The target is a type II toxin-antitoxin system PemK/MazF family toxin from Natronoglycomyces albus.

Target sequence: MIRGAVYPIDVGDAKQRGKLLGLVLSLQRDGWSTVTVLPTSTRARESIFRPALEVAGQQTVVMIDQIRTIDTRFVVGEMVDFIVGGDRERVEYALARYLGLPLL

Starting binder sequence: GIEAIMERLGKLYKRIARQGDINPIIILIKILKAVKKMVEKALKSASGEEKEELKELYIIVKFMRKKLKKLLKREAAKEDGGDDDDDD

Co-folded model of the target and the binder:
Amino acid sequence: MIRGAVYPIDVGDAKQRGKLLGLVLSLQRDGWSTVTVLPTSTRARESIFRPALEVAGQQTVVMIDQIRTIDTRFVVGEMVDFIVGGDRERVEYALARYLGLPLL
Amino acid sequence: GIEAIMERLGKLYKRIARQGDINPIIILIKILKAVKKMVEKALKSASGEEKEELKELYIIVKFMRKKLKKLLKREAAKEDGGDDDDDD
Repeated sequence: MIRGAVYPIDVGDAKQRGKLLGLVLSLQRDGWSTVTVLPTSTRARESIFRPALEVAGQQTVVMIDQIRTIDTRFVVGEMVDFIVGGDRERVEYALARYLGLPLL
Repeated sequence: GIEAIMERLGKLYKRIARQGDINPIIILIKILKAVKKMVEKALKSASGEEKEELKELYIIVKFMRKKLKKLLKREAAKEDGGDDDDDD
């Protein structure tokens, strides 16, 4: 798993298994069992903590306000996309504001 | 650094894939093949955090090449069929 990449994730809802995409925020190393992700939605509306961007060819929001840490076993497929440039900057800025982190 | 290389390649990939022009796609596939080979060589002697960063670069370069090869096949099919639109 790569920080800044989007993967299919399982949030423990059997009806939605493999249907949810998550943006990986945390570094991954051998022996680490958890990963922090931002769920995405193609149905939710853009807002201050839900910046809009294109993911896997679809208009999507990144739901910063639903940040969660999951077991790495719940990352259930291969990378489907990644973010760079302005999209990455907008997500990182909104995340810092949401968490109350000092950013320049 | 390796993160800066990933960022630059990622931005270039997004622009070229969005445009869909065949020649830039072909060129980028070749560039990414060269980058992949350099990373494979560097991994033989890398350790610690540098090794982990090279592994990440390797994964994303493979992803970009796979997606571009698929896109190239699709765009090349449009060029062959688009000139004569055979609806009859």

All structures and binding effects described here were computed, not measured in a laboratory.

The first step was E56D+K67M, in the binder's third helix. E56 lay against target I2 and formed a salt bridge with target R29, while K67 only grazed target V80. Predicted binding was stronger, and both mutations were kept. D56 stayed against I2 but lost the salt bridge, and M67 made no lasting contact, so the contacts did not explain the gain.

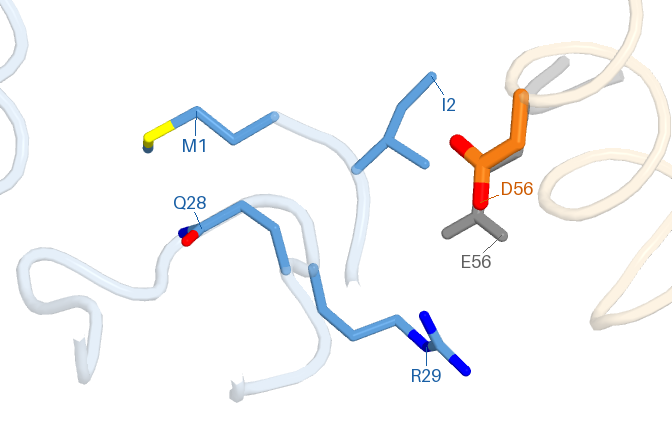
E56D near target I2 and R29, with the old side chain gray, the new one orange and target residues blue. In every panel, a dashed line is a polar contact in that particular model; the text counts only contacts that most of the models share.

G10I put a branched side chain in the first helix, where glycine had just brushed target F82 and V84. The design was predicted to bind much more weakly. I10 reached both residues, but binder Y13 lost F82, and binder E7 lost its links to target G85 and R88. The added bulk probably kept the helix from seating closely.

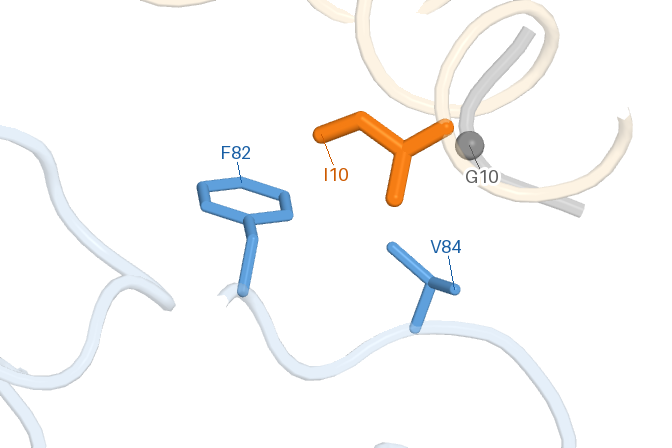
G10I beside target F82 and V84.

E52Y replaced a third-helix glutamate that sat close to the like charge of target D30. This was predicted to be helpful and was carried forward. The tyrosine rested against target R29 and D30 and hydrogen-bonded to D30, apparently turning a repulsion into an attraction.

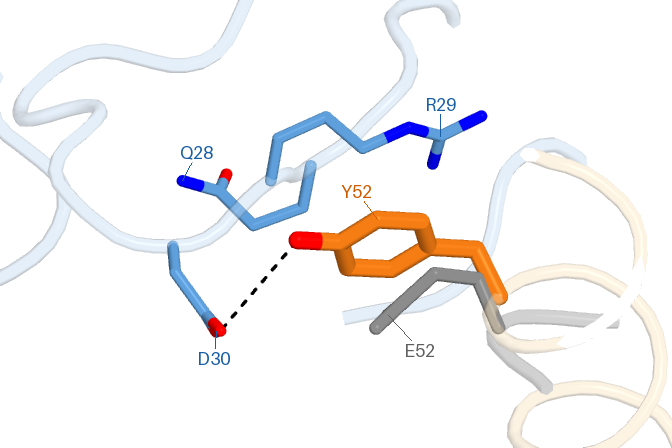
E52Y with target Q28, R29 and D30.

Next came K11Q+K14T+Y52F+K66H. Binder K11 had touched target V84 and G85, Y52 had bonded to D30, and K66 had paired with target E78. Binder K14 had bridged to target D81, leaned on F82 and hydrogen-bonded to its backbone. Predicted binding was far weaker. Q11 and T14 only skimmed the surface, F52 retained just R29, and H66 lost contact. The vanished salt bridges and hydrogen bonds were a likely cause, though no single mutation could be blamed.

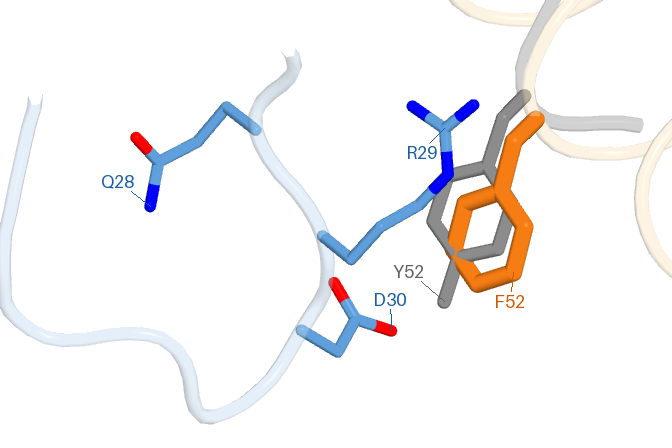
Y52F with target Q28, R29 and D30.

E7Q+K14R altered two first-helix charges. E7 had touched target V84, hydrogen-bonded to the G85 backbone and paired with R88, while K14 held D81 and F82. The combination was predicted to be very harmful. Neutral Q7 lost only the R88 salt bridge. R14 kept both polar links and added one to the target E54 backbone, but no longer lay against F82. Either loss may have mattered.

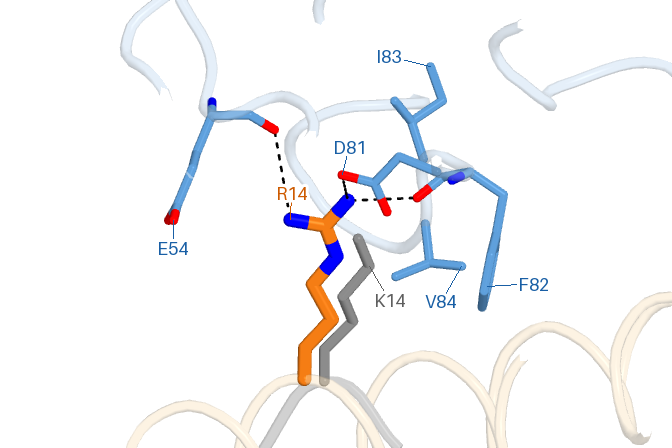
K14R among target E54, D81, F82 and V84.

E49M+D56I+I59V+F63L ran along the third helix. E49 had paired with target R29, D56 and I59 had touched I2, and F63 had covered the target stretch from M79 to F82. Predicted binding was much weaker. The complex could not be modelled reliably, leaving no new contacts to interpret.

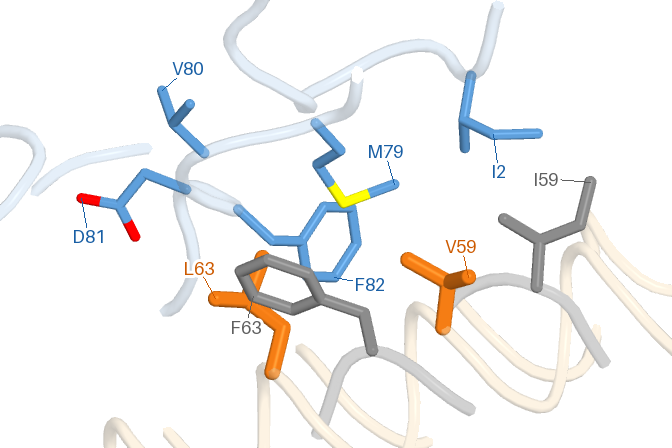
F63L and I59V near target I2 and M79 to F82.

In Y52W+I60S, the outgoing tyrosine had bonded to target D30 and the isoleucine had rested on target F82. The design was predicted to bind more weakly. W52 still covered R29 and D30 but made no hydrogen bond, and the small, polar S60 left F82. These losses presumably outweighed a new salt bridge between binder D56 and R29.

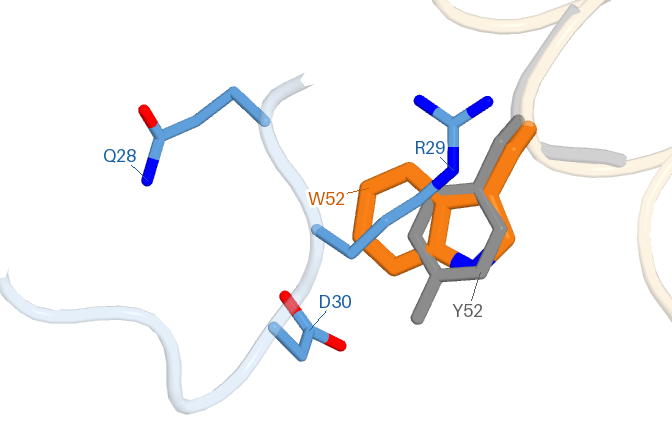
Y52W with target Q28, R29 and D30.

E3D+K14I+I59V+F63Y involved both contact helices. Binder E3 had no persistent partner by then, K14 held target D81 and F82, I59 touched I2, and F63 spanned M79 to F82. This was predicted to be very harmful. No trustworthy placement emerged, so the loss of the lysine's charge and the added hydroxyl at 63 were only suspects.

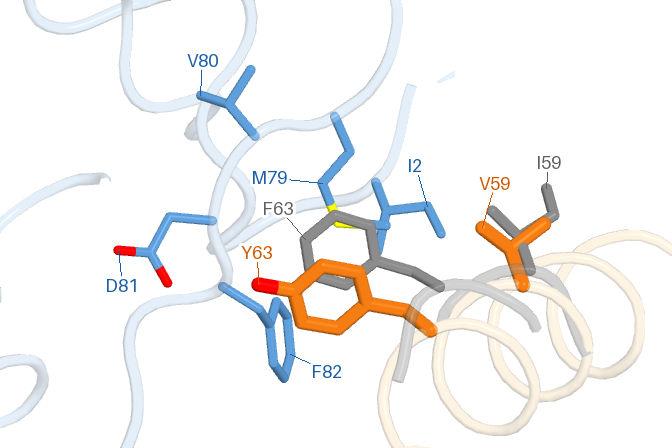
F63Y and I59V near target I2 and M79 to F82.

I60L+F63L exchanged two hydrophobic binder residues that both touched target F82, with F63 also covering M79 to D81. Predicted binding became far weaker. L60 reached target I2, M79 and F82, but L63 retained only M79, and the E7 salt bridge to target R88 disappeared. Leucine probably could not replace the broad face of the ring.

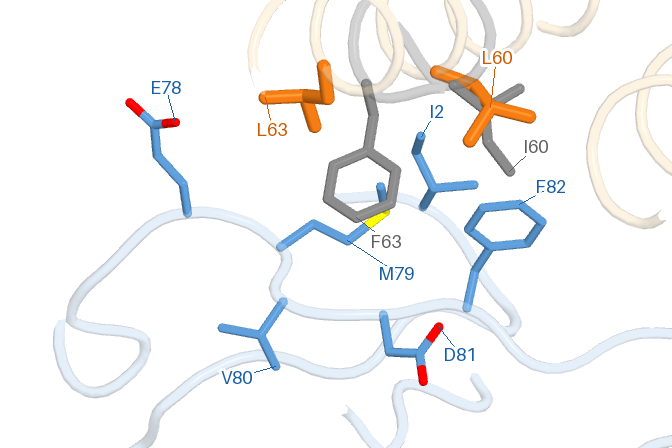
F63L and I60L with target I2 and E78 to F82.

G10F+D56K replaced the glycine facing target F82 and V84 and the aspartate beside target I2. The design was predicted to bind much more weakly. F10 met both residues and K56 kept I2, but binder Y13 and K14 lost their hold on F82. As with G10I, crowding was a plausible cause, although the charge reversal may have contributed.

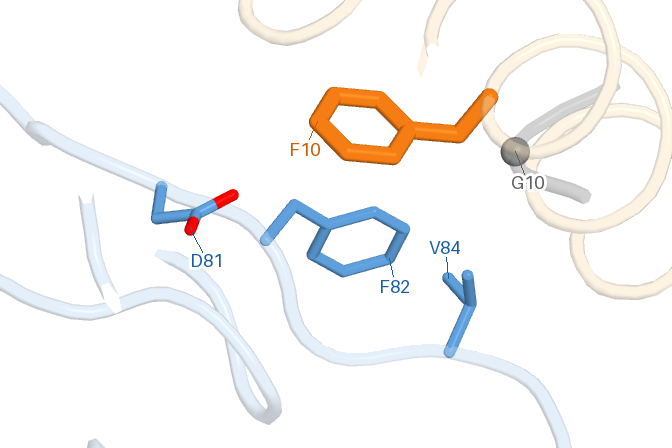
G10F beside target D81, F82 and V84.

A4V changed a first-helix alanine that stood clear of the target. It was predicted to be harmless but brought no gain, and was not kept. Valine did not engage the target either.

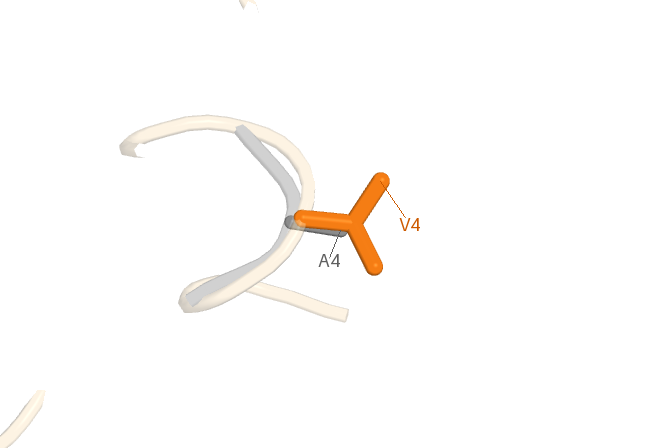
A4V, with no target residue near enough to draw.

I59V shortened a third-helix side chain lying against target I2. Predicted binding was essentially unchanged, and the best design so far kept its isoleucine. Valine still reached I2, suggesting that this mutation was not the main problem in the earlier combinations containing it.

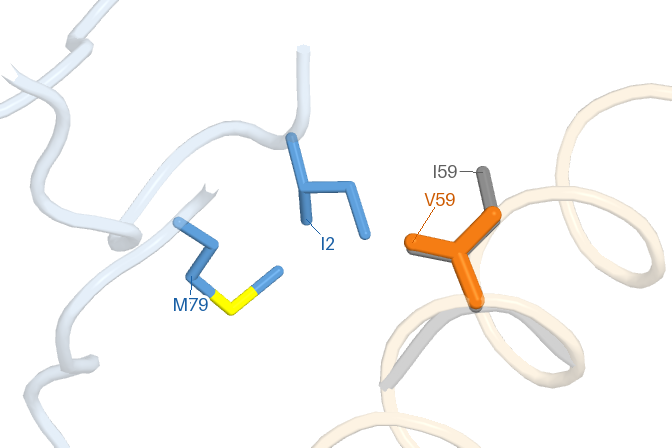
I59V with target I2 and M79.

E7F+Y52R replaced the glutamate linked to target V84, G85 and R88 and the tyrosine bonded to target D30. Much weaker binding was predicted. F7 merely leaned on R88, while R52 lost D30 and brought a positive charge close to target R29. Lost polar bonds and new repulsion probably both counted.

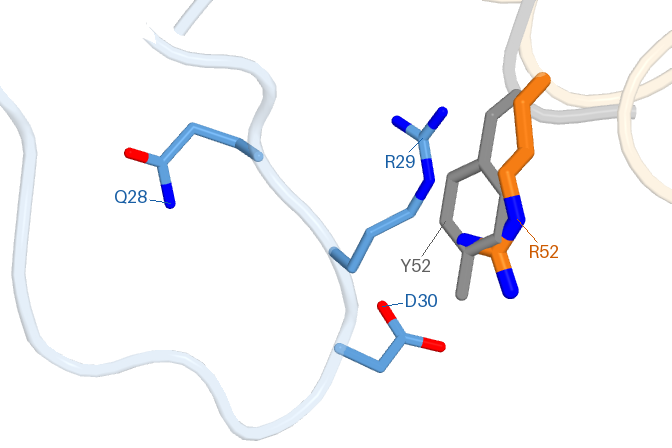
Y52R with target Q28, R29 and D30.

The following step was M6R+K11I+L43I+I59Q. Binder M6 and the second helix's L43 had no regular target partners, K11 touched target V84 and G85, and I59 touched I2. The design was predicted to bind more tightly and became the best design so far. R6 hydrogen-bonded to the target R3 backbone, I11 and Q59 kept their predecessors' partners, and I43 stayed out of contact. Binder I60 also gained I2 and M79. The new bond and a more hydrophobic neighbor for V84 may have helped, but neither was tested alone.

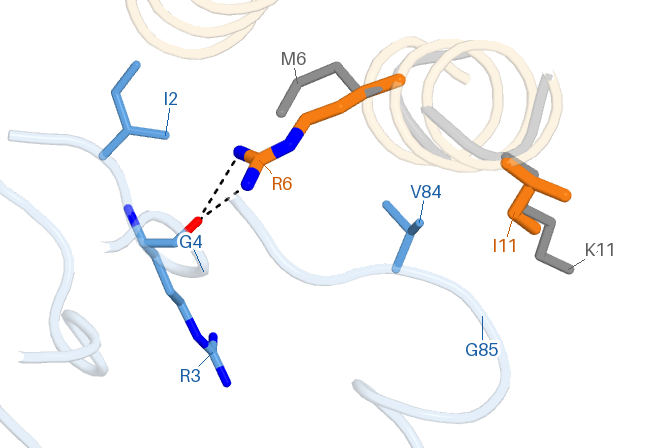
K11I and M6R near target I2, R3, V84 and G85.

E7D+K14Y shortened the glutamate that engaged target V84, G85 and R88, and replaced the lysine holding D81, F82 and V84. Predicted binding was weaker. D7 kept its polar bonds but no longer nestled against R88. Y14 preserved the lysine's partners, with a hydrogen bond to D81 replacing the salt bridge. Shorter reach and lost charge were both plausible costs.

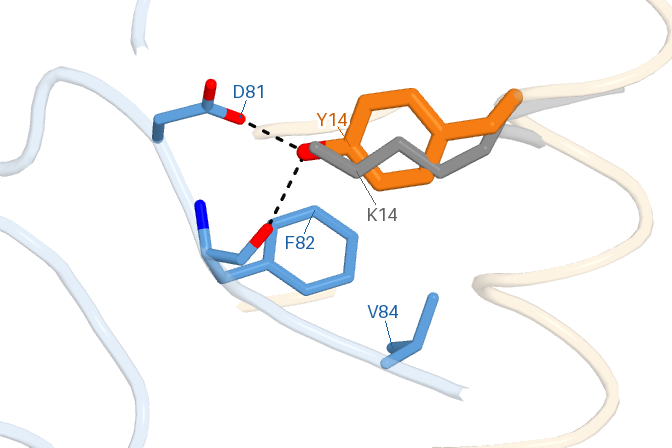
K14Y with target D81, F82 and V84.

R6L+E7I+F63K+M64L replaced the binder's links to target R3, G85 and R88, along with two third-helix residues touching F82. It was predicted to be strongly harmful. L6 and I7 made only nonpolar contacts, K63 bonded to target E78 and M79, and L64 lost contact. Although L6 reached F82, binder positions 13, 14, 63 and 64 no longer lay against it, which the new polar bonds apparently could not offset.

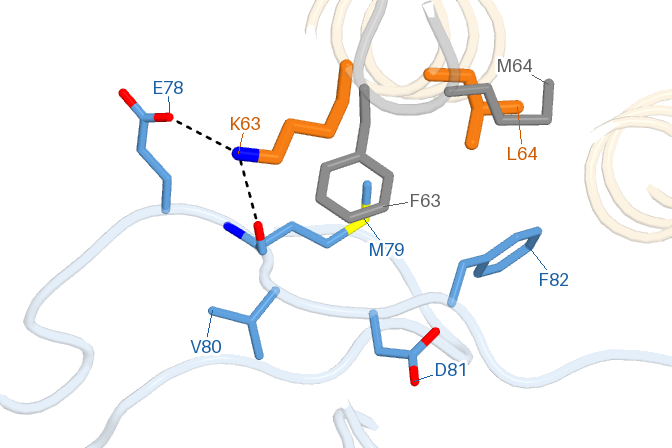
F63K and M64L along target E78 to F82.

In R6P+E49S+D56E+F63V, the outgoing residues had contacted target R3, R29, I2 and the M79 to F82 stretch, respectively. The design was predicted to bind far more weakly. The binder shifted position, P6 and S49 lost contact, E56 only grazed the target, and V63 kept just M79. Proline may also have distorted the first helix.

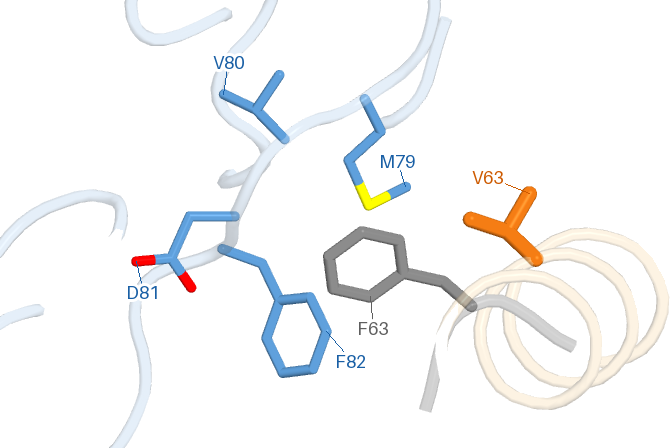
F63V along target M79 to F82.

R6Y+I11A+K14R+K66G altered binder residues that held target R3, V84 and G85, D81 and F82, and E78, in that order. Predicted binding was much weaker. Y6 found target F82, V84 and the I83 backbone, but A11 scarcely reached V84 and G66 lost the salt bridge. R14 again kept its polar links without lying against F82. The combined losses probably outweighed the new contacts.

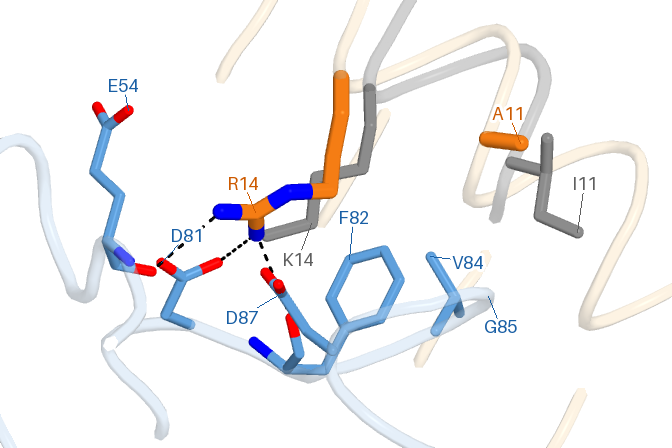
K14R and I11A near target D81, F82, V84 and G85.

The best design overall carried M6R+K11I+L43I+E52Y+E56D+I59Q+K67M. It was predicted to bind far more tightly than the starting design, with a confidently modelled interface.

Final binder sequence: GIEAIRERLGILYKRIARQGDINPIIILIKILKAVKKMVEKAIKSASGEEKYELKDLYQIVKFMRKMLKKLLKREAAKEDGGDDDDDD

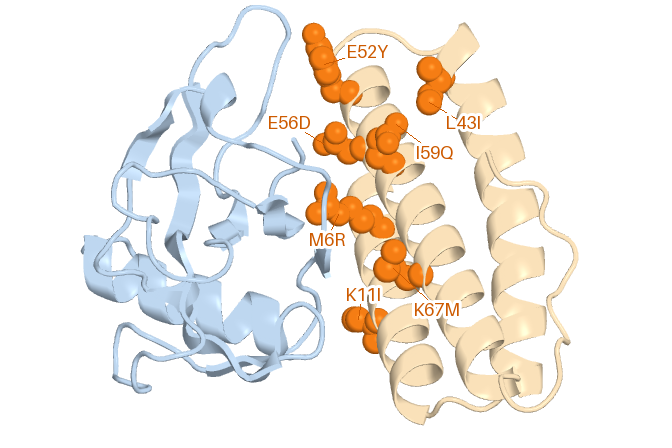
The final complex, with the target pale blue, the binder pale orange and the mutated side chains as orange spheres.

The predictions favor a binder that surrounds target F82 with hydrophobic side chains, here Y13, I60, F63 and M64, and leaves room with glycine at position 10. Around that core they favor matched charges: binder E7 with target R88, K14 with D81, E49 with R29 and K66 with E78, with E7 and K14 also bonding to the target backbone. Tyrosine at 52 suited target R29 and D30, and had the clearest support because it was tested alone. Arginine at 6, isoleucine at 11 and aspartate at 56 were favored only within combinations, while position 59 tolerated isoleucine, valine or glutamine.

The predictions argue against bulk at position 10 and against a charge at 52 that faces its like on the target. Every design that replaced E7, K14 or F63 was also predicted to bind more weakly, even with conservative substitutions, though each carried other mutations too.